Antibody Fv variants against a bacterial TnpV protein

Target, bacterial TnpV protein: MDKYIFDKKNGLWYELQGDYYIPCLTLPTEKEHKPIGLWGQRHKRYLQEHKRAVYTTLLTSGKLNRYLADIDEQAAEMMFRLVEQMAGKEGVTEQLKAENSMLWVGRMNEIQARAREIVNIEIIYA

Starting Fv, numbered sequentially along each chain: VH: QVQLVQSGAEVKKPGASVKVSCKASGYLRLTDSINWMRQAPGQGLEWMGWIKILNGGTTYADKFQGRVTFTLDTSISTAYMELSRLRSDDTAVYYCARLRLPPRALDYWGQGTLVTVSS VL: DVVMTQSPLSLPVTLGQPASISCRSSQSLLPKGGLLMLHWYLQKPGQSPQLLIYLAYFRESGVPDRFSGSGSGTDFTLKISRVEAEDVGVYYCMQSLQLPYTFGQGTKLEIK

Co-folded model of the target and the binder:
Amino acid sequence: MDKYIFDKKNGLWYELQGDYYIPCLTLPTEKEHKPIGLWGQRHKRYLQEHKRAVYTTLLTSGKLNRYLADIDEQAAEMMFRLVEQMAGKEGVTEQLKAENSMLWVGRMNEIQARAREIVNIEIIYA
Amino acid sequence: QVQLVQSGAEVKKPGASVKVSCKASGYLRLTDSINWMRQAPGQGLEWMGWIKILNGGTTYADKFQGRVTFTLDTSISTAYMELSRLRSDDTAVYYCARLRLPPRALDYWGQGTLVTVSS
Amino acid sequence: DVVMTQSPLSLPVTLGQPASISCRSSQSLLPKGGLLMLHWYLQKPGQSPQLLIYLAYFRESGVPDRFSGSGSGTDFTLKISRVEAEDVGVYYCMQSLQLPYTFGQGTKLEIK
Repeated sequence: MDKYIFDKKNGLWYELQGDYYIPCLTLPTEKEHKPIGLWGQRHKRYLQEHKRAVYTTLLTSGKLNRYLADIDEQAAEMMFRLVEQMAGKEGVTEQLKAENSMLWVGRMNEIQARAREIVNIEIIYA
Repeated sequence: QVQLVQSGAEVKKPGASVKVSCKASGYLRLTDSINWMRQAPGQGLEWMGWIKILNGGTTYADKFQGRVTFTLDTSISTAYMELSRLRSDDTAVYYCARLRLPPRALDYWGQGTLVTVSS
Repeated sequence: DVVMTQSPLSLPVTLGQPASISCRSSQSLLPKGGLLMLHWYLQKPGQSPQLLIYLAYFRESGVPDRFSGSGSGTDFTLKISRVEAEDVGVYYCMQSLQLPYTFGQGTKLEIK
């Protein structure tokens, strides 16, 4: 039996409570059902191991998946911006890639490693 | 995609309090915060502090500590700023804005609320 | 507190000409780990501020490519390659490295 059903006529979601479906006024959005990516899973482990009270509060309030999905987005956005900024500042361009692909790969790998460390410090292990 | 709509202009006497609302429409991340700034007539912008969406945690700039209170009503997606013991130099436009993380930038701003404090 | 100092405070510009606005911070805006926590805002007459440039370099969505940002550690520049009438207003830099967040004094750009 589905926990949630959608009534197309009135545009409302219903949640099963005992034997009855009751209108959901705050049904989770698509984001609240989104699978948690690598960054969110890493942050989840951090909360479970080092911030147990925060983890439990998020879990029991029903906010855990939404929170971890937001962390995934934050981390991915930060990674993208960090790499873009570092590459631009350090001359790691499409022209460099065309002229010397091995040097480009080495520089880009170094940039990505630094960016990952920043994301870990600022978001994942914060 | 996010809109912040603030309550209307207010005229207050010195010593009174004012409560400005900031209603959000659209998606706010649990990791975001609603920040408050003010701008006196002909002056620049001044950060007053924030309230976090996740848990309602607040931080106040030292200048306002003890006079300002931020609150959040998540059921109606509305943040509030209350400034007490008003003085004439509190006359300003008050703004709410979302701090997006990343990049820690104020990306969506309310339209502003003029608070005039006159005797 | 991090002090943000803008120069010039008033910038009259002829339409179609370039403009350049400087912002200096009293300390480096590069945290451990490397983001330049410096942003640029435009407040058009009678409007609330709007984000133009974030992380010193990146244009916010919808911002024309005639706007560009640059800088390092403590010295930052906003450039407009060709000033248009819609660019009139007050430009602010802001740091978000550490609390309290602070703004520059503003640079009023106006058409000659």

All structures and changes in binding here come from prediction, not measurement.

When introduced into the starting Fv, heavy R29H is predicted to improve binding greatly. In CDR-H1, Arg29 lies against target Asp70 and forms salt bridges with target Glu73 and Glu77. His29 gives up the bridges, hydrogen-bonds to Glu73 and rests on both Asp70 and target Gln74. Although this patch is acidic, a polar ring seems to suit it better than a long, flexible cation. This variant becomes the reference.

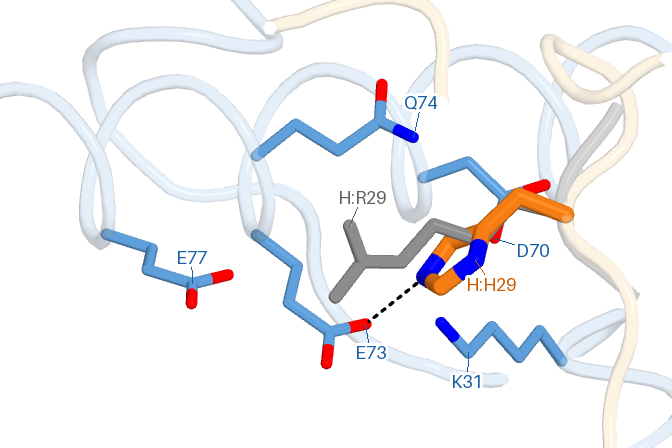
Heavy R29H, with the old side chain in gray, the new one in orange, and target Lys31, Asp70, Glu73, Gln74 and Glu77 in blue. Here and below, any dashes link polar atoms that lie close in one sampled model; the text counts only contacts that most of the models share.

In models of the complex, the heavy Y27E/light K32H variant binds far less favorably than the reference. Heavy Tyr27 contacts target Thr29 and Lys31 and hydrogen-bonds to target Arg66 and Asp70, whereas light Lys32 only grazes target Ile121. The variant cannot be placed reliably, so its contacts are unknown. Replacing a ring with an acid beside Asp70 is a plausible cause, but the substitutions are not tested separately. Neither is kept.

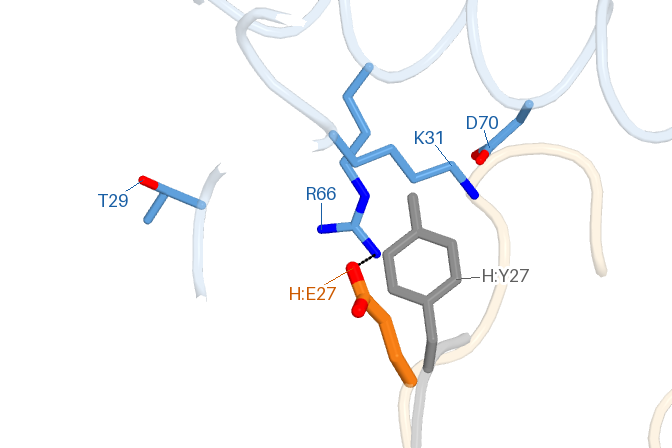
Heavy Y27E with target Thr29, Lys31, Arg66 and Asp70.

With heavy P102F, the modelled hold on the target tightens. Pro102 in CDR-H3 touches target Gln74 and Ile123. Phe102 instead spreads across target Glu77, Met78 and Arg81, with a backbone hydrogen bond to Gln74. The larger ring probably helps by covering the methionine and the nonpolar stems of its charged neighbors. The variant is the new reference.

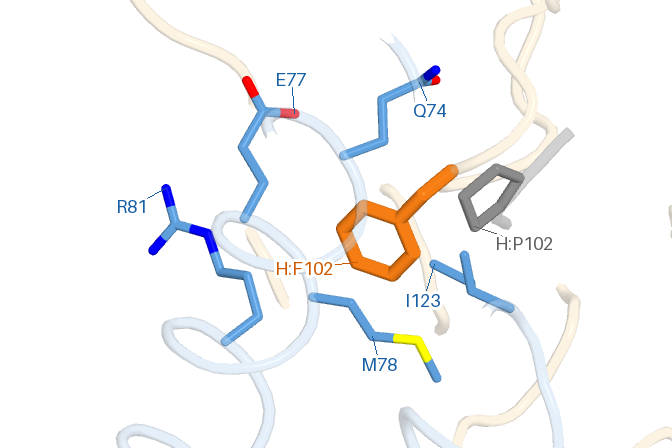
Heavy P102F with target Gln74, Glu77, Met78, Arg81 and Ile123.

On this prediction, light L35E would make binding weaker. Leu35 in CDR-L1 sits against target Met78 and Leu82, and Glu35 retains only Leu82. A carboxylate likely pays a price for shedding water beside these hydrophobic residues. Leu35 stays.

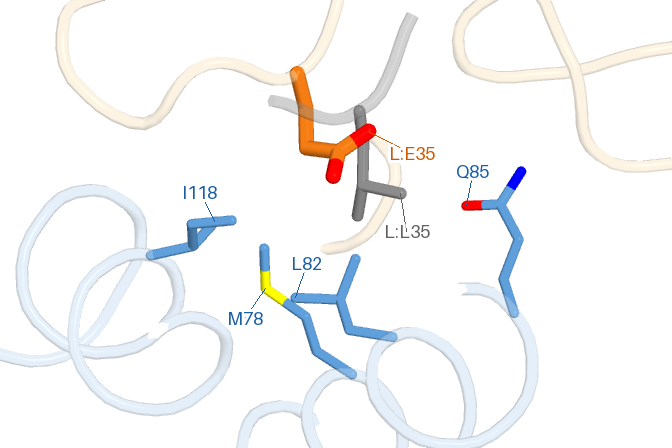
Light L35E with target Met78, Leu82, Gln85 and Ile118.

For heavy L28E, the computed effect on binding is essentially null. Both Leu28 and Glu28 reach target Arg66 through a backbone hydrogen bond, which may explain why the side chain matters little. Nearby hydrogen bonds to target Asp70 and Glu73 rearrange without evident benefit, and the reference stands.

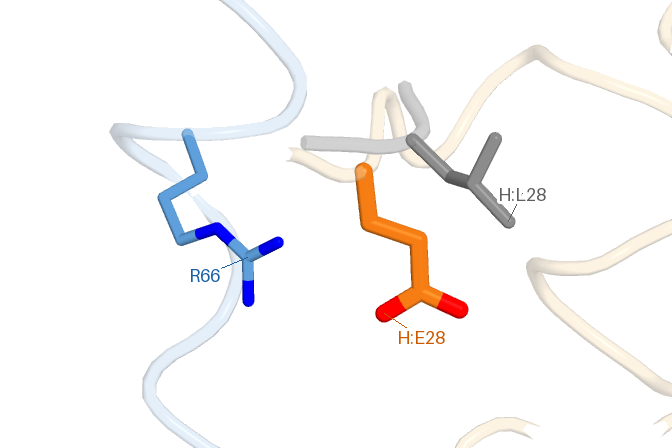
Heavy L28E with target Arg66, the old binder overlaid on the new pose.

Should heavy H29Y/light G33S be adopted, the target is expected to be held more tightly. Heavy Tyr29 keeps the histidine's hydrogen bond to target Glu73 and extends its packing from target Asp70 to Glu73 and Gln74. Light Gly33 only brushes target Ile118, while Ser33 fits against target Ile121 and Glu122 and hydrogen-bonds to the latter. Both sites gain contacts, so the credit cannot be assigned to either. The pair goes into the reference.

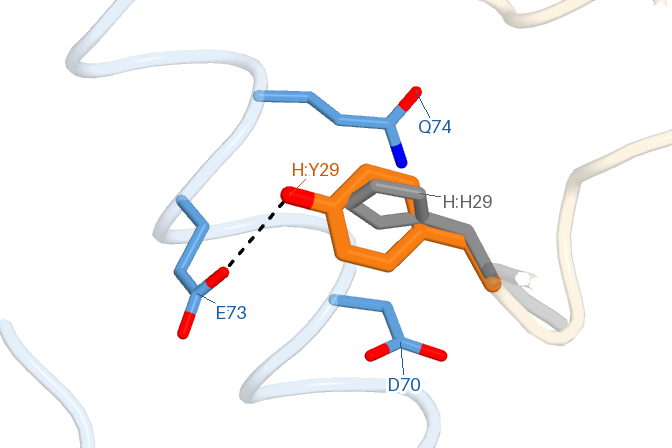
Heavy H29Y with target Asp70, Glu73 and Gln74, the old binder overlaid on the new pose.

Introduced into this reference, light S33R impairs predicted binding. Arg33 forms a salt bridge with target Glu122 in place of the serine's hydrogen bond, but loses target Ile121. An exposed charge pair apparently does not make up for the close fit of a small hydroxyl side chain. Ser33 is retained.

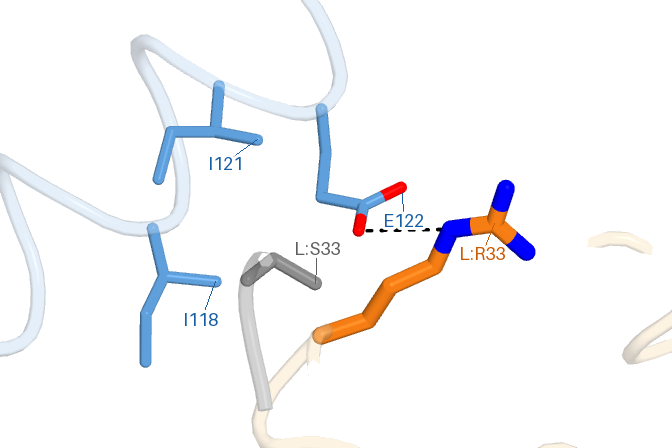
Light S33R with target Ile118, Ile121 and Glu122.

In the modelled complex, the heavy Y29W/light M37Y variant binds less favorably than the reference. Heavy Trp29 keeps the tyrosine's packing and reaches target Lys31, but lacks the hydrogen bond to target Glu73, and heavy Tyr27 loses its hold on target Asp70. Light Tyr37 hydrogen-bonds to target Glu122, which Met37 hardly reaches. The losses around CDR-H1 may outweigh that gain, though either substitution could be responsible. Both are set aside.

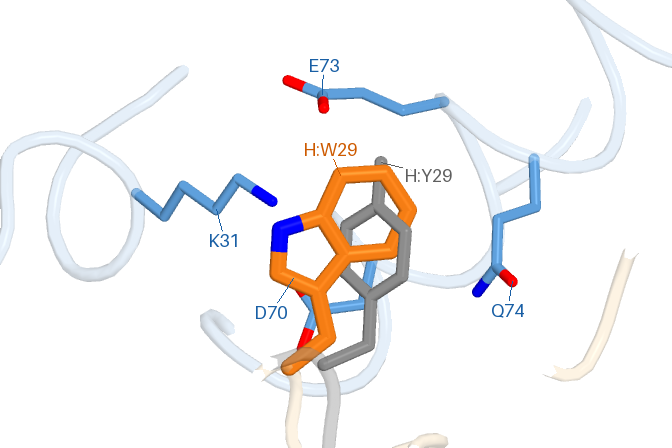
Heavy Y29W with target Lys31, Asp70, Glu73 and Gln74.

With light F58M, the predicted hold on the target is about unchanged. Phe58 in CDR-L2 lies over target Arg81, Leu82 and Gln85, while Met58 contacts only Gln85. The contacts do not explain why this costs so little, although methionine is similarly large and nonpolar. The reference keeps Phe58.

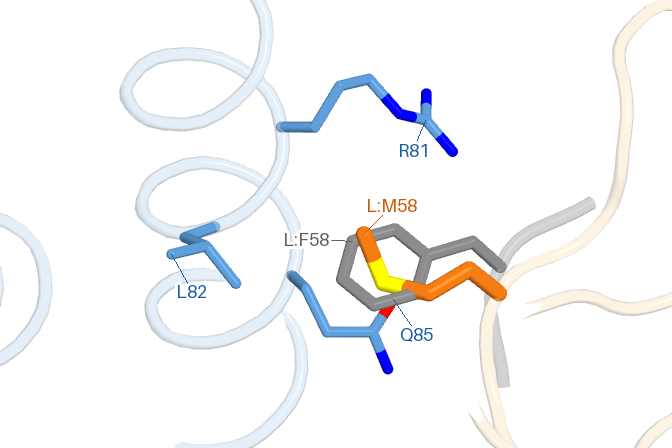
Light F58M with target Arg81, Leu82 and Gln85.

As predicted here, heavy L30S/light Y54R would make binding much weaker. Heavy Leu30 nestles among target Lys63, Arg66 and Tyr67; Ser30 loses that packing and only hydrogen-bonds to target Asp70. Light Tyr54 skims target Arg81, whereas Arg54 forms a salt bridge with target Glu77 but brings its positive charge close to Arg81. The pose shifts, and light Ser33 loses its hydrogen bond to target Glu122. Lost hydrophobic burial and charge repulsion may both contribute, and the pair is dropped.

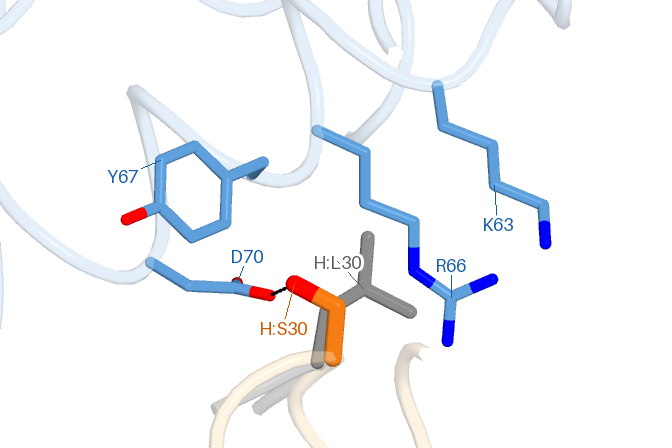
Heavy L30S with target Lys63, Arg66, Tyr67 and Asp70.

The computed effect of light Y54P on binding comes out close to neutral. This framework tyrosine has only marginal contact with target Arg81, and Pro54 makes no consistent contact at all. The ring therefore seems dispensable, and its removal alone is unlikely to account for the preceding result. The reference is unchanged.

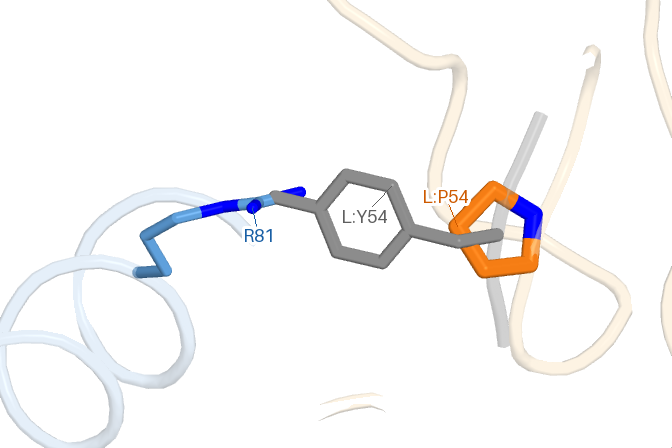
Light Y54P with target Arg81.

If light S33L is adopted, the target is expected to be held more weakly. Leu33 touches target Ile118, giving up the serine's contact with target Ile121 and its hydrogen bond to target Glu122. Together with S33R, this suggests a site suited to a side chain that is both small and polar. Ser33 remains.

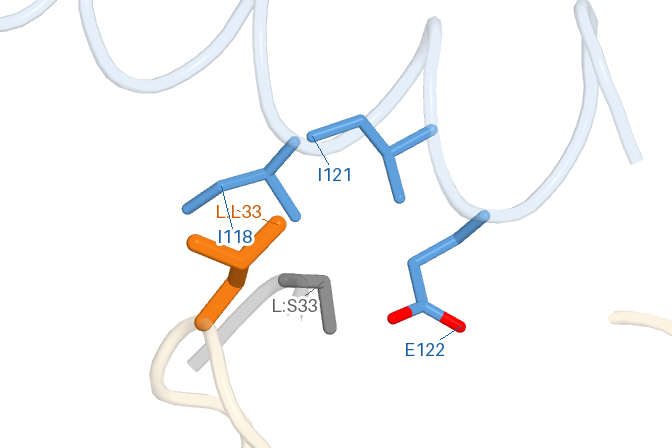
Light S33L with target Ile118, Ile121 and Glu122.

When placed in this binder, light L35F is predicted to impair binding. In the present reference Leu35 rests on target Ile118, but Phe35 meets target Met78, Arg81, Leu82 and Gln85. The binder shifts, light Ser33 loses target Ile121 and its bond to target Glu122, and light Phe58 leaves Gln85. The ring appears to gain its contacts at the expense of other light-chain residues, and it is not carried forward.

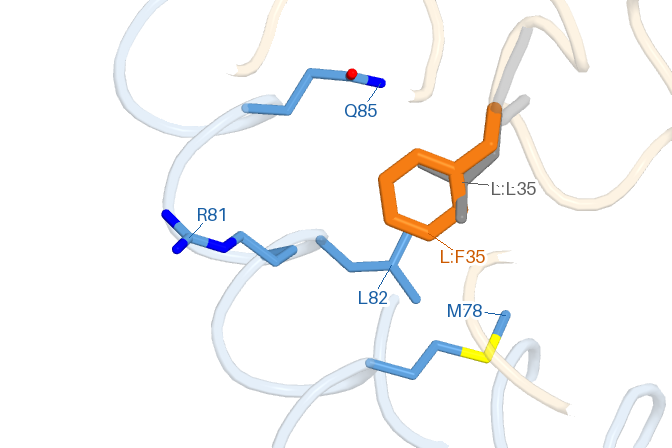
Light L35F with target Met78, Arg81, Leu82 and Gln85, the old binder overlaid on the new pose.

Modelled with the target, the light F58D variant binds less favorably than the reference. Asp58 forms a salt bridge with target Arg81 and a hydrogen bond to target Gln85, but no longer covers target Leu82 as Phe58 does. The pose moves, and CDR-L1 loses contact with target Ile118 and Ile121. Since methionine is tolerated, the missing property is probably nonpolar bulk. Phe58 stays.

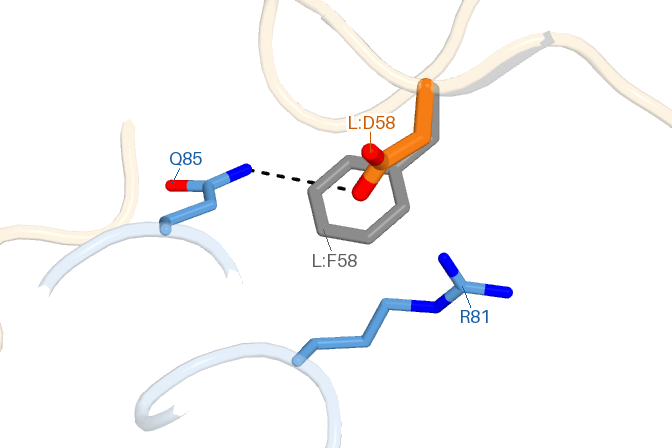
Light F58D with target Arg81 and Gln85, the old binder overlaid on the new pose.

With heavy L54I, the computed hold on the target is much the same. Like Leu54, Ile54 in CDR-H2 sits against target Leu58 and Tyr67 and makes a backbone hydrogen bond to target Lys63. This hydrophobic patch seems indifferent to where the side chain branches. The reference keeps Leu54.

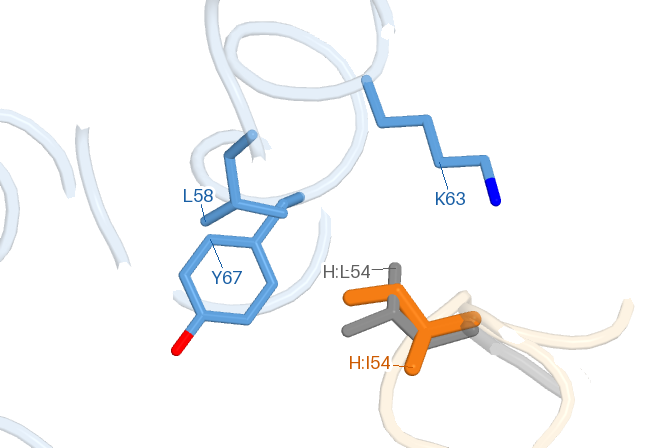
Heavy L54I with target Leu58, Lys63 and Tyr67.

By this prediction, heavy T31P would weaken binding. Thr31 in CDR-H1 touches target Tyr67 and Ile71 and hydrogen-bonds to target Gln74. Pro31 preserves the packing and adds target Asp70, but cannot donate a hydrogen bond, and heavy Tyr29 also loses Gln74. Heavy Asp32 picks up a bond to Gln74, apparently without compensating, and proline may also constrain the loop. Thr31 is retained.

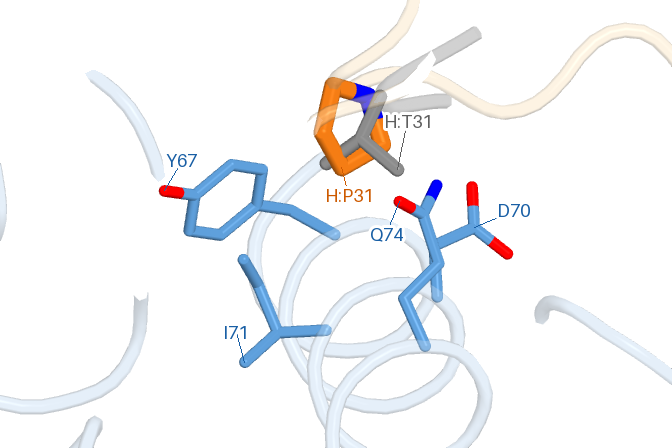
Heavy T31P with target Tyr67, Asp70, Ile71 and Gln74.

For light F58S, the predicted effect on binding is unfavorable. Where Phe58 spans target Arg81, Leu82 and Gln85, Ser58 scarcely reaches Arg81. The binder moves, and CDR-L1 loses target Ile118, Ile121 and the hydrogen bond to Glu122. As with F58D, this suggests that a large nonpolar residue here helps seat the light chain. The substitution is not kept.

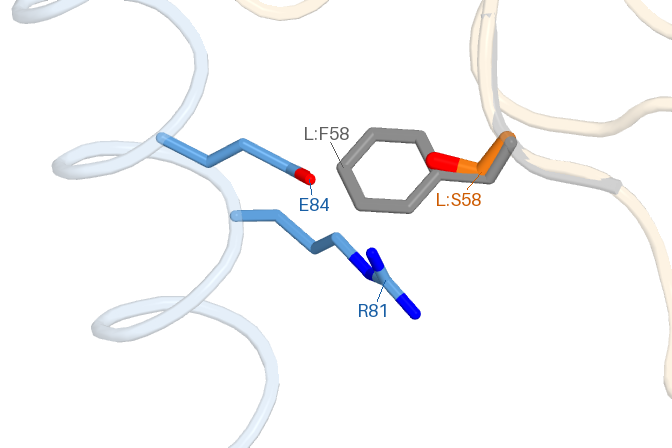
Light F58S with target Arg81 and Glu84, the old binder overlaid on the new pose.

The best design overall carries heavy R29Y/P102F and light G33S relative to the start. It is predicted to bind far better than the starting Fv, and its interface is modelled with confidence.

Final Fv: VH: QVQLVQSGAEVKKPGASVKVSCKASGYLYLTDSINWMRQAPGQGLEWMGWIKILNGGTTYADKFQGRVTFTLDTSISTAYMELSRLRSDDTAVYYCARLRLFPRALDYWGQGTLVTVSS VL: DVVMTQSPLSLPVTLGQPASISCRSSQSLLPKSGLLMLHWYLQKPGQSPQLLIYLAYFRESGVPDRFSGSGSGTDFTLKISRVEAEDVGVYYCMQSLQLPYTFGQGTKLEIK

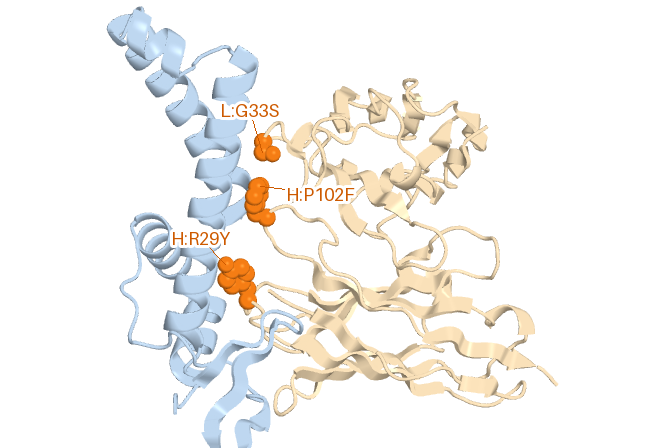
The whole final complex, with the target in pale blue, the binder in pale orange and the side chains that differ from the start as orange spheres.

The predictions favor a binder that lays CDR-H1 along the helical surface from target Lys63 to Gln74. Heavy Tyr27 and Leu30 pack closely there, though each is changed only alongside another substitution. Heavy position 29 does best with a ring that can hydrogen-bond to target Glu73, and heavy position 31 with a threonine that both packs and bonds to target Gln74. Heavy position 54 takes leucine or isoleucine against target Leu58 and Tyr67, and heavy position 102 favors an aromatic ring over target Met78.

On the light chain, the models favor a small hydrogen-bond donor at position 33 facing target Glu122, which also forms a salt bridge with heavy Arg104. They prefer a medium-sized aliphatic residue at light position 35 and a large nonpolar one at light position 58. Heavy position 28 and light position 54 each tolerate the substitution tested alone.

The predictions argue against an acid at light 35 or 58, extra bulk at light 33 or 35, a small side chain at light 58 and proline at heavy 31. They also discourage trading a close fit for charge pairing: at heavy 29, light 33 and light 58, the residue that forms a salt bridge is not the one favored.